Design review of an antibody Fv against a BrnT family toxin

The target is a BrnT family toxin from Pseudomonadota: MDYIKKKEFEWDEDKNSKCKKLRGFQFKDITNAFLDPHRCITPDTRHDYGEERFELLAKHDEILFVVIYTFREEAIRIISARKANEREKKRYKNHAHYG

The starting design, with each chain numbered sequentially, is: VH: DVQLQESGPSLVKPSQTLSLTCSVTGDSIILNAWSWIRKFPGNRLEYMGYVLEPTYTYYNPSLKSRISITRDTSKNQYYLDLNSVTTEDTATYYCANFGLAYWGQGTLVTVSA VL: DIVLTQSPATLSVTPGNSVSLSCRASQSVGKNLHWYQQKSHESPRLLIKYASESASGIPSRFSGSGSGTDFTLSINSVETEDFGMYFCQQRRSRQWTFGGGTKLEIK

Co-folded model of the target and the binder:
């Protein structure tokens, strides 16, 4: 059995707790979205963060999430996560159709 | 336990393309960004760039017109191509993950006529 | 690009003594400054990330400090296996750069 799995994720616990309180899920609940074969990854250049950041648009349990993340030395660091809006759902469907 | 291993020629003639392979074991390359770094004689290190997706790369501006970094997820490998080399490209070449925590052993490439 | 200047270029020390290595950036890098060790015939080894965070498996005698433009790597009670090259590296800008290195050698 061959599958690809990231072994380690990390995050700021205060942000995780806010996500749970405000959005009803925790970062640990959506780490499998990174394995969505139809995922879209683009740079997050909205601000000067002082590091490279990326946007993941990917499904977990039939729900589409937008996850901002970066790479640390030994882990993927989840910075924030939310459910996708209708425009992002359209973008995901268009990417999966071509990609 | 992520391991990286460089392979390729140790001698390249001027004006040719330097082509190296990094083989990654212990993890899949699909979700990460993967880097190339080189060390010149005299201990100067230069970050060359990374690949994340087939269509998303970053290249050091000093190398932009000459460098290409690509990947093959079915082989779990990624590659460096450096075009039009000169003797100034003589260096030890390393592959590494994006965060530069896991490095290959390095391979010395000499550019000489 | 951001130039990192390391000093001194060479530092001679008797094992057991403590040392400090300097890295100065030509412009602010915040905390996005990292330290590497490279011994002869080995690949670089990450020691300190984000100015002061120890990398996995690094002995506690290594510590880092600073922010902005001035950074220090400290080695308390240098051991014989610590001799080699030390490099700082910034990842604040997309064009990541390394310092010129400090050679730590036995007295």
């Amino acid at each position: 059995m061959d599958y690809i799995k990231k072994k380690e994720f990390e995050w700021d616990e205060d942000k995780n707790s806010k996500c749970k309180k405000l959005r009803g899920f925790q970062f640990k609940d959506i780490t499998n979205a990174f394995l969505d074969p139809h995922r879209c990854i683009t740079p997050d250049t909205r601000h000067d963060y002082g590091e490279e950041r990326f946007e993941l648009l990917a499904k977990h349990d039939e729900i589409l999430f937008v996850v901002i993340y970066t790479f640390r030395e030994e882990a993927i660091r989840i910075i924030s996560a939310r459910k996708a809006n209708e425009r992002e759902k359209k973008r995901y469907k268009n990417h999966a159709h071509y990609g | 336990d992520v391991q990286l291993q460089e392979s390729g020629p140790s001698l390249v003639k001027p004006s040719q393309t330097l082509s190296l392979t990094c083989s990654v074991t212990g993890d899949s390359i699909i979700l990460n960004a993967w880097s190339w770094i080189r060390k010149f004689p005299g201990n100067r290190l230069e970050y060359m760039g990374y690949v994340l997706e087939p269509t998303y790369t970053y290249y050091n501006p000093s190398l932009k017109s000459r460098i290409s970094i690509t990947r093959d997820t079915s082989k779990n490998q990624y590659y460096l191509d450096l075009n039009s080399v000169t003797t100034e490209d003589t260096a030890t070449y390393y592959c590494a993950n994006f965060g530069l925590a896991y490095w290959g052993q390095g391979t010395l490439v000499t550019v000489s006529a | 690009d951001i130039v990192l200047t390391q000093s001194p270029a060479t530092l001679s020390v008797t094992p057991g003594n403590s040392v400090s290595l300097s890295c100065r950036a030509s412009q602010s890098v915040g905390k996005n400054l990292h330290w590497y060790q490279q011994k002869s015939h080995e690949s670089p080894r990450l020691l300190i990330k984000y100015a002061s965070e120890s990398a996995s498996g690094i002995p506690s005698r290594f510590s880092g400090s600073g922010s902005g433009t001035d950074f220090t790597l400290s080695i308390n009670s240098v051991e014989t296996e610590d001799f080699g090259m030390y490099f700082c590296q910034q990842r604040r800008s997309r064009q990541w750069t390394f310092g010129g290195g400090t050679k730590l050698e036995i007295k």

All structures here are computer models, and every effect on binding is predicted from them rather than measured.

The first step changes heavy D to Q at position 27 and heavy I to F at position 30. The aspartate only grazes target K5 and K6, and the isoleucine grazes target R39. The result is predicted to bind far better and becomes the current lead. Heavy F30 rests against target L35, D36 and R39, with a backbone hydrogen bond to R39, while heavy Q27 just reaches target E8. The ring's broader contact is the likelier cause, though neither edit is tested alone.

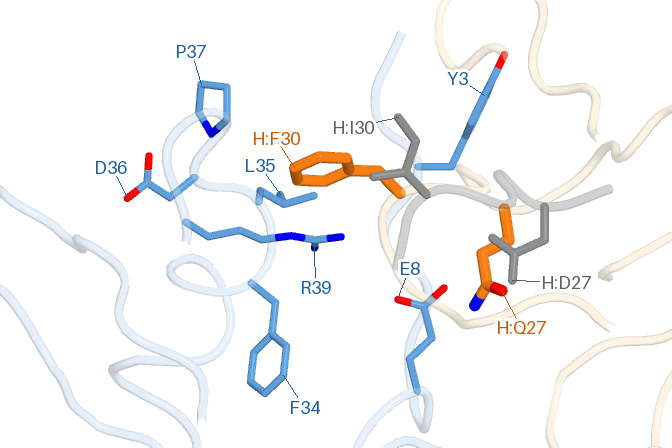
Heavy I to F at position 30 and D to Q at position 27 near target E8, L35, D36 and R39, with old side chains gray, new ones orange and target residues blue. Dashes in these pictures mark polar contacts in a single prediction; some don't hold up in repeat predictions, and the text doesn't count them.

Step two pairs heavy L to N at position 52 with heavy G to K at position 99. The leucine lies against target I41, F54 and F71, and the glycine skims target R72 and E73. The pair is predicted to be very harmful. Heavy N52 loses target I41, and heavy K99 bonds to the target F71 backbone but brings its charge near target R72. Both polarity on a hydrophobic patch and charge repulsion may contribute.

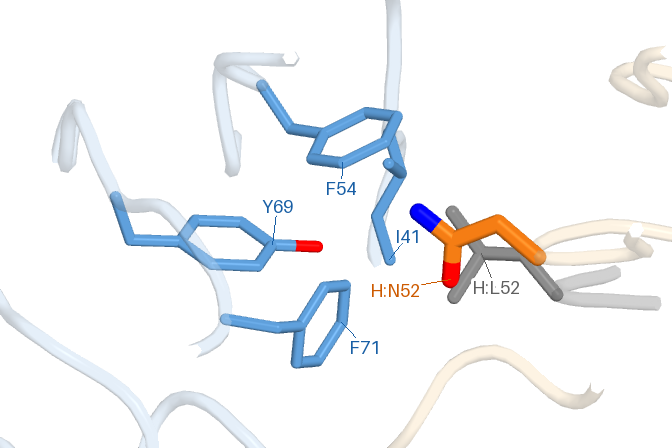
Heavy L to N at position 52, with target I41, F54, Y69 and F71.

Step three changes heavy Y to R at position 56 and heavy F to Y at position 98. The old tyrosine covers target I41, T42, P43 and F54, and the phenylalanine meets target F54 and F71. Predicted binding is about the same, so the current lead stays. Heavy R56 keeps target P43 and bonds to the I41 backbone, while heavy Y98 hydrogen bonds to target E52. The edits could each be neutral or could cancel.

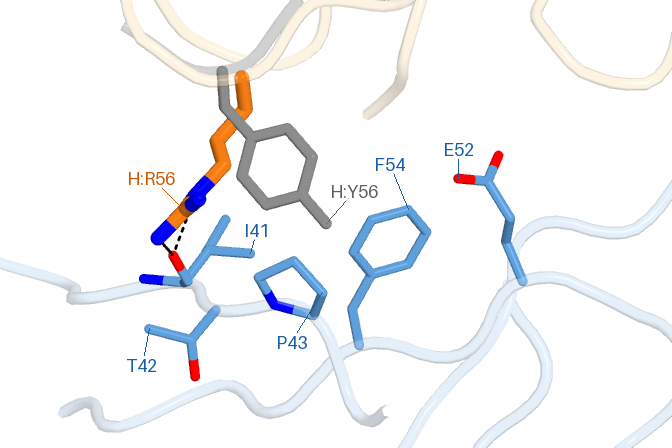
Heavy Y to R at position 56, with target I41, T42, P43 and F54.

Step four changes heavy E to D at position 53, where the glutamate forms a salt bridge with target R39 and touches I41. This is predicted to bind worse. The aspartate hardly reaches either residue, suggesting that the charge needs the longer side chain.

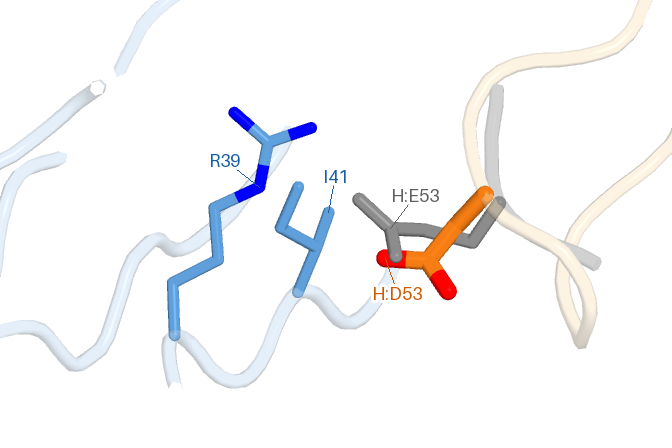
Heavy E to D at position 53, with target R39 and I41.

In step five, heavy L to S at position 31 replaces a side chain resting on target F34 and L35. The edit is predicted to be harmful. Serine makes only glancing contacts, probably because it is too small and polar to cover this hydrophobic pair.

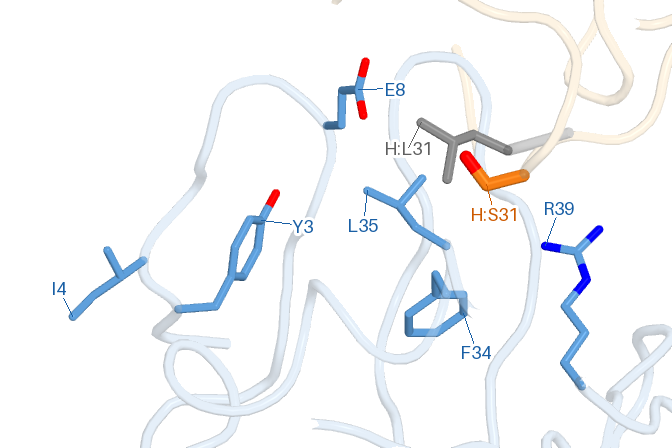
Heavy L to S at position 31, with target F34, L35 and R39.

Step six combines heavy G to E at position 26 with heavy A to F at position 101. The glycine has no lasting target contact, and the alanine touches target E73. The design is predicted to bind worse. Heavy E26 finds no partner, and heavy F101 reaches target E73 and E74. Light H34 and R91 lose contacts with target E73 as light K49 gains a salt bridge there, so the ring may disturb the fit around that glutamate.

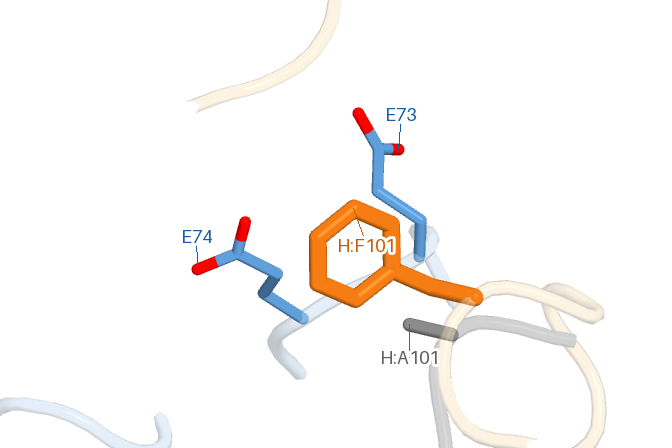
Heavy A to F at position 101, with target E73 and E74.

Step seven changes light N to R at position 32, where the asparagine hydrogen bonds to the target G50 backbone. Binding is predicted to worsen. The arginine bonds to the backbone of target Y49 and G50 and forms a salt bridge with E51. These gains do not explain the result, though packing lost by heavy Y56 and F98 may matter.

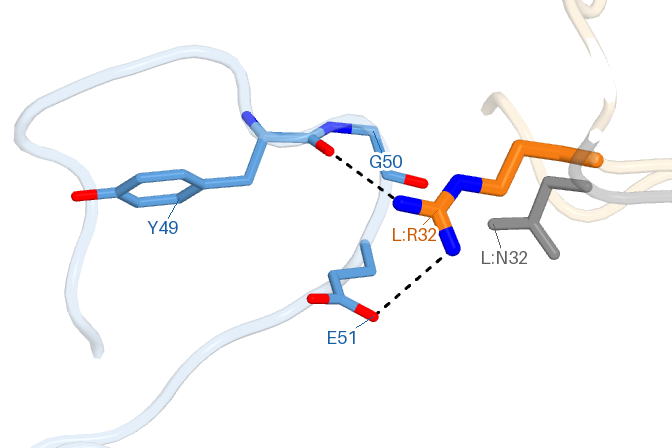
Light N to R at position 32, with target Y49, G50 and E51.

Step eight makes heavy E to R at position 53 and heavy G to R at position 99. The glutamate pairs with target R39, and the glycine lies at the edge of target R72 and E73. This is predicted to bind far worse. Both arginines find backbone hydrogen bonds, but the salt bridge to target R39 disappears and heavy R99 sits close to target R72. Positive charge seems poorly suited beside these target arginines.

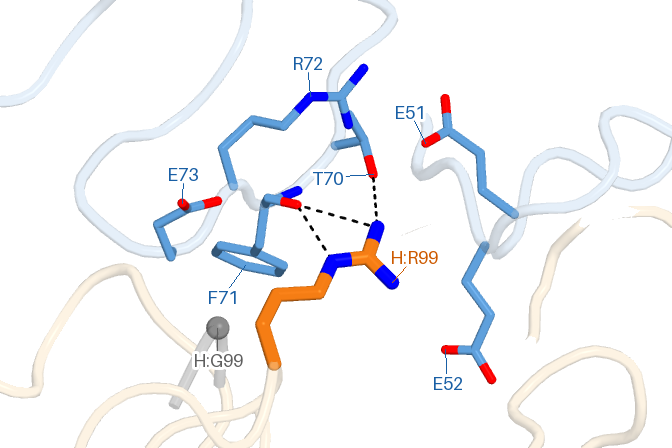
Heavy G to R at position 99, with target T70, F71, R72 and E73.

Step nine is heavy N to Y at position 32, whose asparagine touches target F71. It is predicted to be harmful. The tyrosine adds target A75 and I76, but light H34, S56 and R91 lose contacts with target E73 and E74. The bulk may shift this target loop away from the light chain.

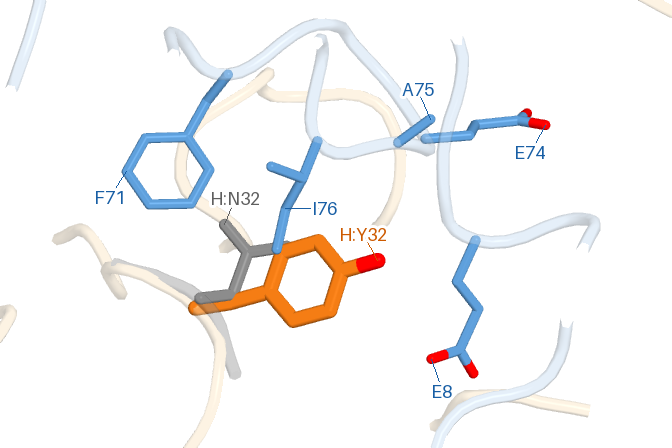
Heavy N to Y at position 32, with target F71, A75 and I76.

Step ten takes heavy F to Y at position 98 alone, altering the ring that meets target F54 and F71. The design is predicted to bind better and becomes the current lead. The tyrosine gives up target F54, keeps F71 and hydrogen bonds to E52, the probable source of the gain. By implication, heavy R56 offsets this benefit in step three.

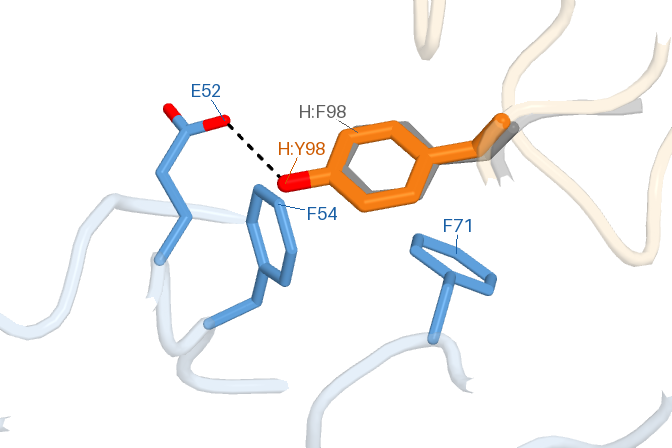
Heavy F to Y at position 98, with target E52, F54 and F71.

Step eleven changes heavy L to W at position 31 and heavy Y to G at position 98. The leucine contacts target F34 and L35, and the tyrosine target E52 and F71. Together the edits are predicted to be very harmful. Heavy W31 spreads further, onto target I4, E8, F9 and I76, while heavy G98 makes no stable contact. Losing the tyrosine is a likely cause, although the tryptophan's own effect is unknown.

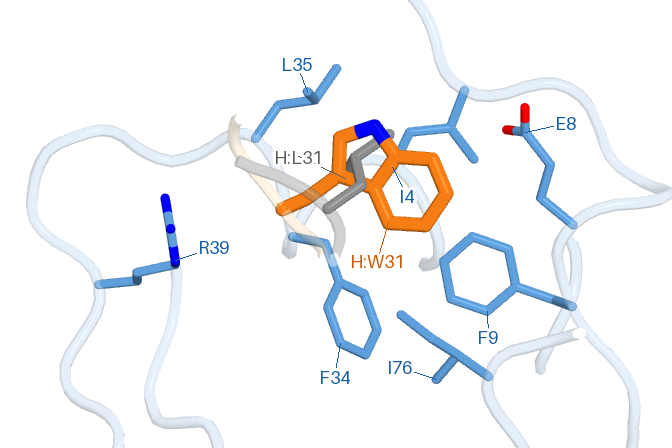
Heavy L to W at position 31, with target I4, F9, F34, L35 and I76.

Step twelve pairs heavy L to W at position 52 with heavy Y to R at position 56. Between them, the old residues cover target I41, T42, P43, F54 and F71. The design is predicted to bind far worse. Heavy W52 adds target Y69, but heavy R56 holds only target P43, and heavy E53 loses target I41. The arginine already looks unfavorable, and the tryptophan may add crowding.

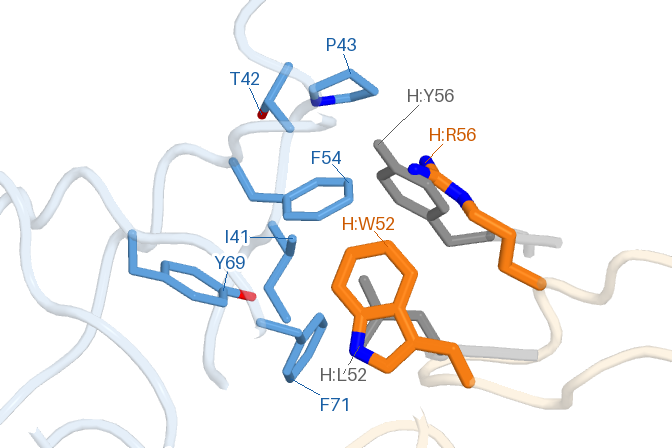
Heavy L to W at position 52 and Y to R at position 56, with target I41, P43, F54, Y69 and F71.

Step thirteen makes heavy N to S at position 32 and heavy E to S at position 53. The asparagine touches target F71, and the glutamate target R39 and I41. These edits are predicted to be harmful. Heavy S32 only brushes target F71 and heavy S53 loses its contacts, so the serines are probably too short.

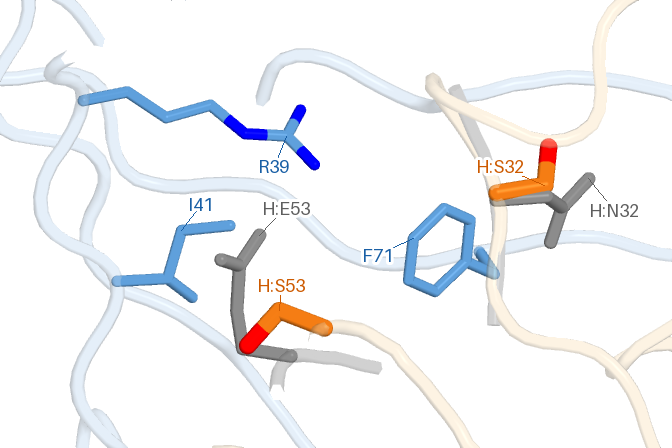
Heavy N to S at position 32 and E to S at position 53, with target R39, I41 and F71.

Step fourteen changes heavy N to D at position 32 and heavy Y to V at position 56. The asparagine rests on target F71, and the tyrosine spans target I41, T42, P43 and F54. The pair is predicted to be helpful, and both edits enter the current lead. Heavy D32 keeps target F71 and forms a salt bridge with K7, which heavy L31 now also contacts. Heavy V56 retains only target P43. The new charge pair plausibly drives the gain, but neither edit is isolated.

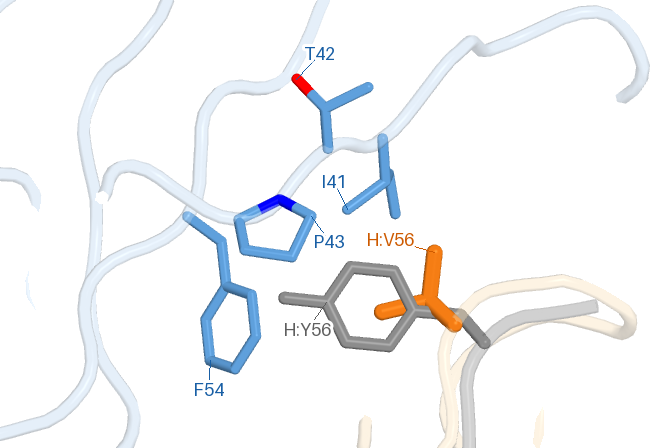
Heavy Y to V at position 56, with target I41, T42, P43 and F54.

Step fifteen combines heavy D to R at position 32 with heavy L to W at position 52. The aspartate engages target K7 and F71, and the leucine target I41, F54 and F71. Binding is predicted to be far worse. Heavy R32 trades both partners for a salt bridge with target E8, and heavy W52 gains target Y69 but loses F54. Charge reversal near target K7 and excess bulk may both contribute.

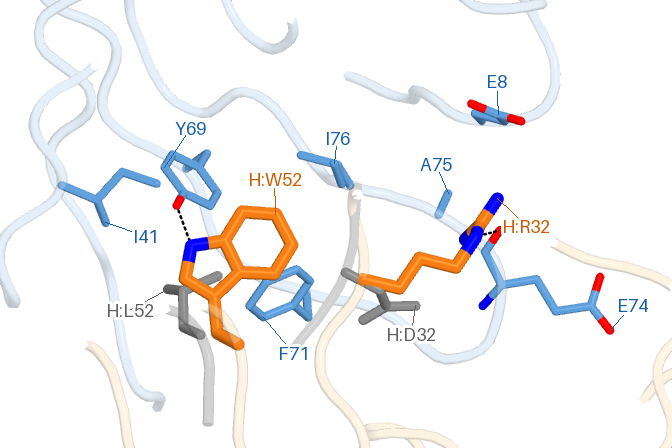
Heavy D to R at position 32 and L to W at position 52, with target E8, I41, Y69 and F71.

Step sixteen is heavy V to I at position 56, where the valine touches target P43. The edit is predicted to be harmless but brings no clear gain, so valine stays. Isoleucine picks up target I41 as heavy L52 loses it, which may be an even trade.

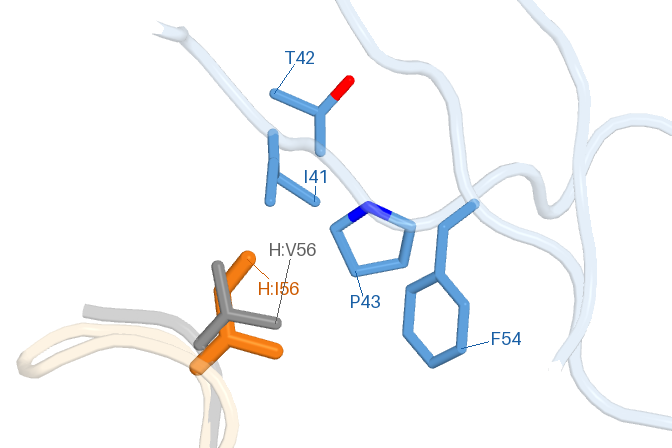
Heavy V to I at position 56, with target I41, T42, P43 and F54.

The best design comes from step fourteen and is predicted to bind far better than the start, with a confidently modelled interface. It carries heavy Q27, F30, D32, V56 and Y98 with the light chain unchanged: VH: DVQLQESGPSLVKPSQTLSLTCSVTGQSIFLDAWSWIRKFPGNRLEYMGYVLEPTVTYYNPSLKSRISITRDTSKNQYYLDLNSVTTEDTATYYCANYGLAYWGQGTLVTVSA VL: DIVLTQSPATLSVTPGNSVSLSCRASQSVGKNLHWYQQKSHESPRLLIKYASESASGIPSRFSGSGSGTDFTLSINSVETEDFGMYFCQQRRSRQWTFGGGTKLEIK

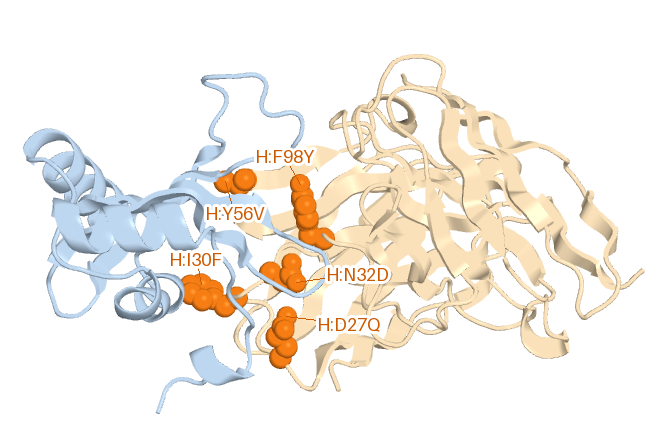
The whole final complex, with the target pale blue, the binder pale orange and side chains that differ from the start as orange spheres.

The predictions favor hydrophobic side chains of fitting size: phenylalanine at heavy 30 and leucine at heavy 31 around target F34 and L35, and leucine at heavy 52 on target I41, F54 and F71. Valine or isoleucine serves at heavy 56 against target P43. Around these, they favor aspartate at heavy 32 for target K7, glutamate at heavy 53 for target R39, and tyrosine at heavy 98 for target E52. Light R91, R92 and R94 supply salt bridges to target E73, D48 and E52, though no edit tests them. Support is firmest at heavy 31, 53 and 98, where single edits isolate the preference.

The predictions argue against shortening heavy 31 or 53, tyrosine at heavy 32 and arginine at light 32 or heavy 56. On evidence from paired edits, they also disfavor positive charge at heavy 32, 53 or 99, asparagine or tryptophan at heavy 52, glycine at heavy 98 and phenylalanine at heavy 101. Larger side chains often add contacts here while predicted binding falls, so any new contact should be weighed against those it displaces.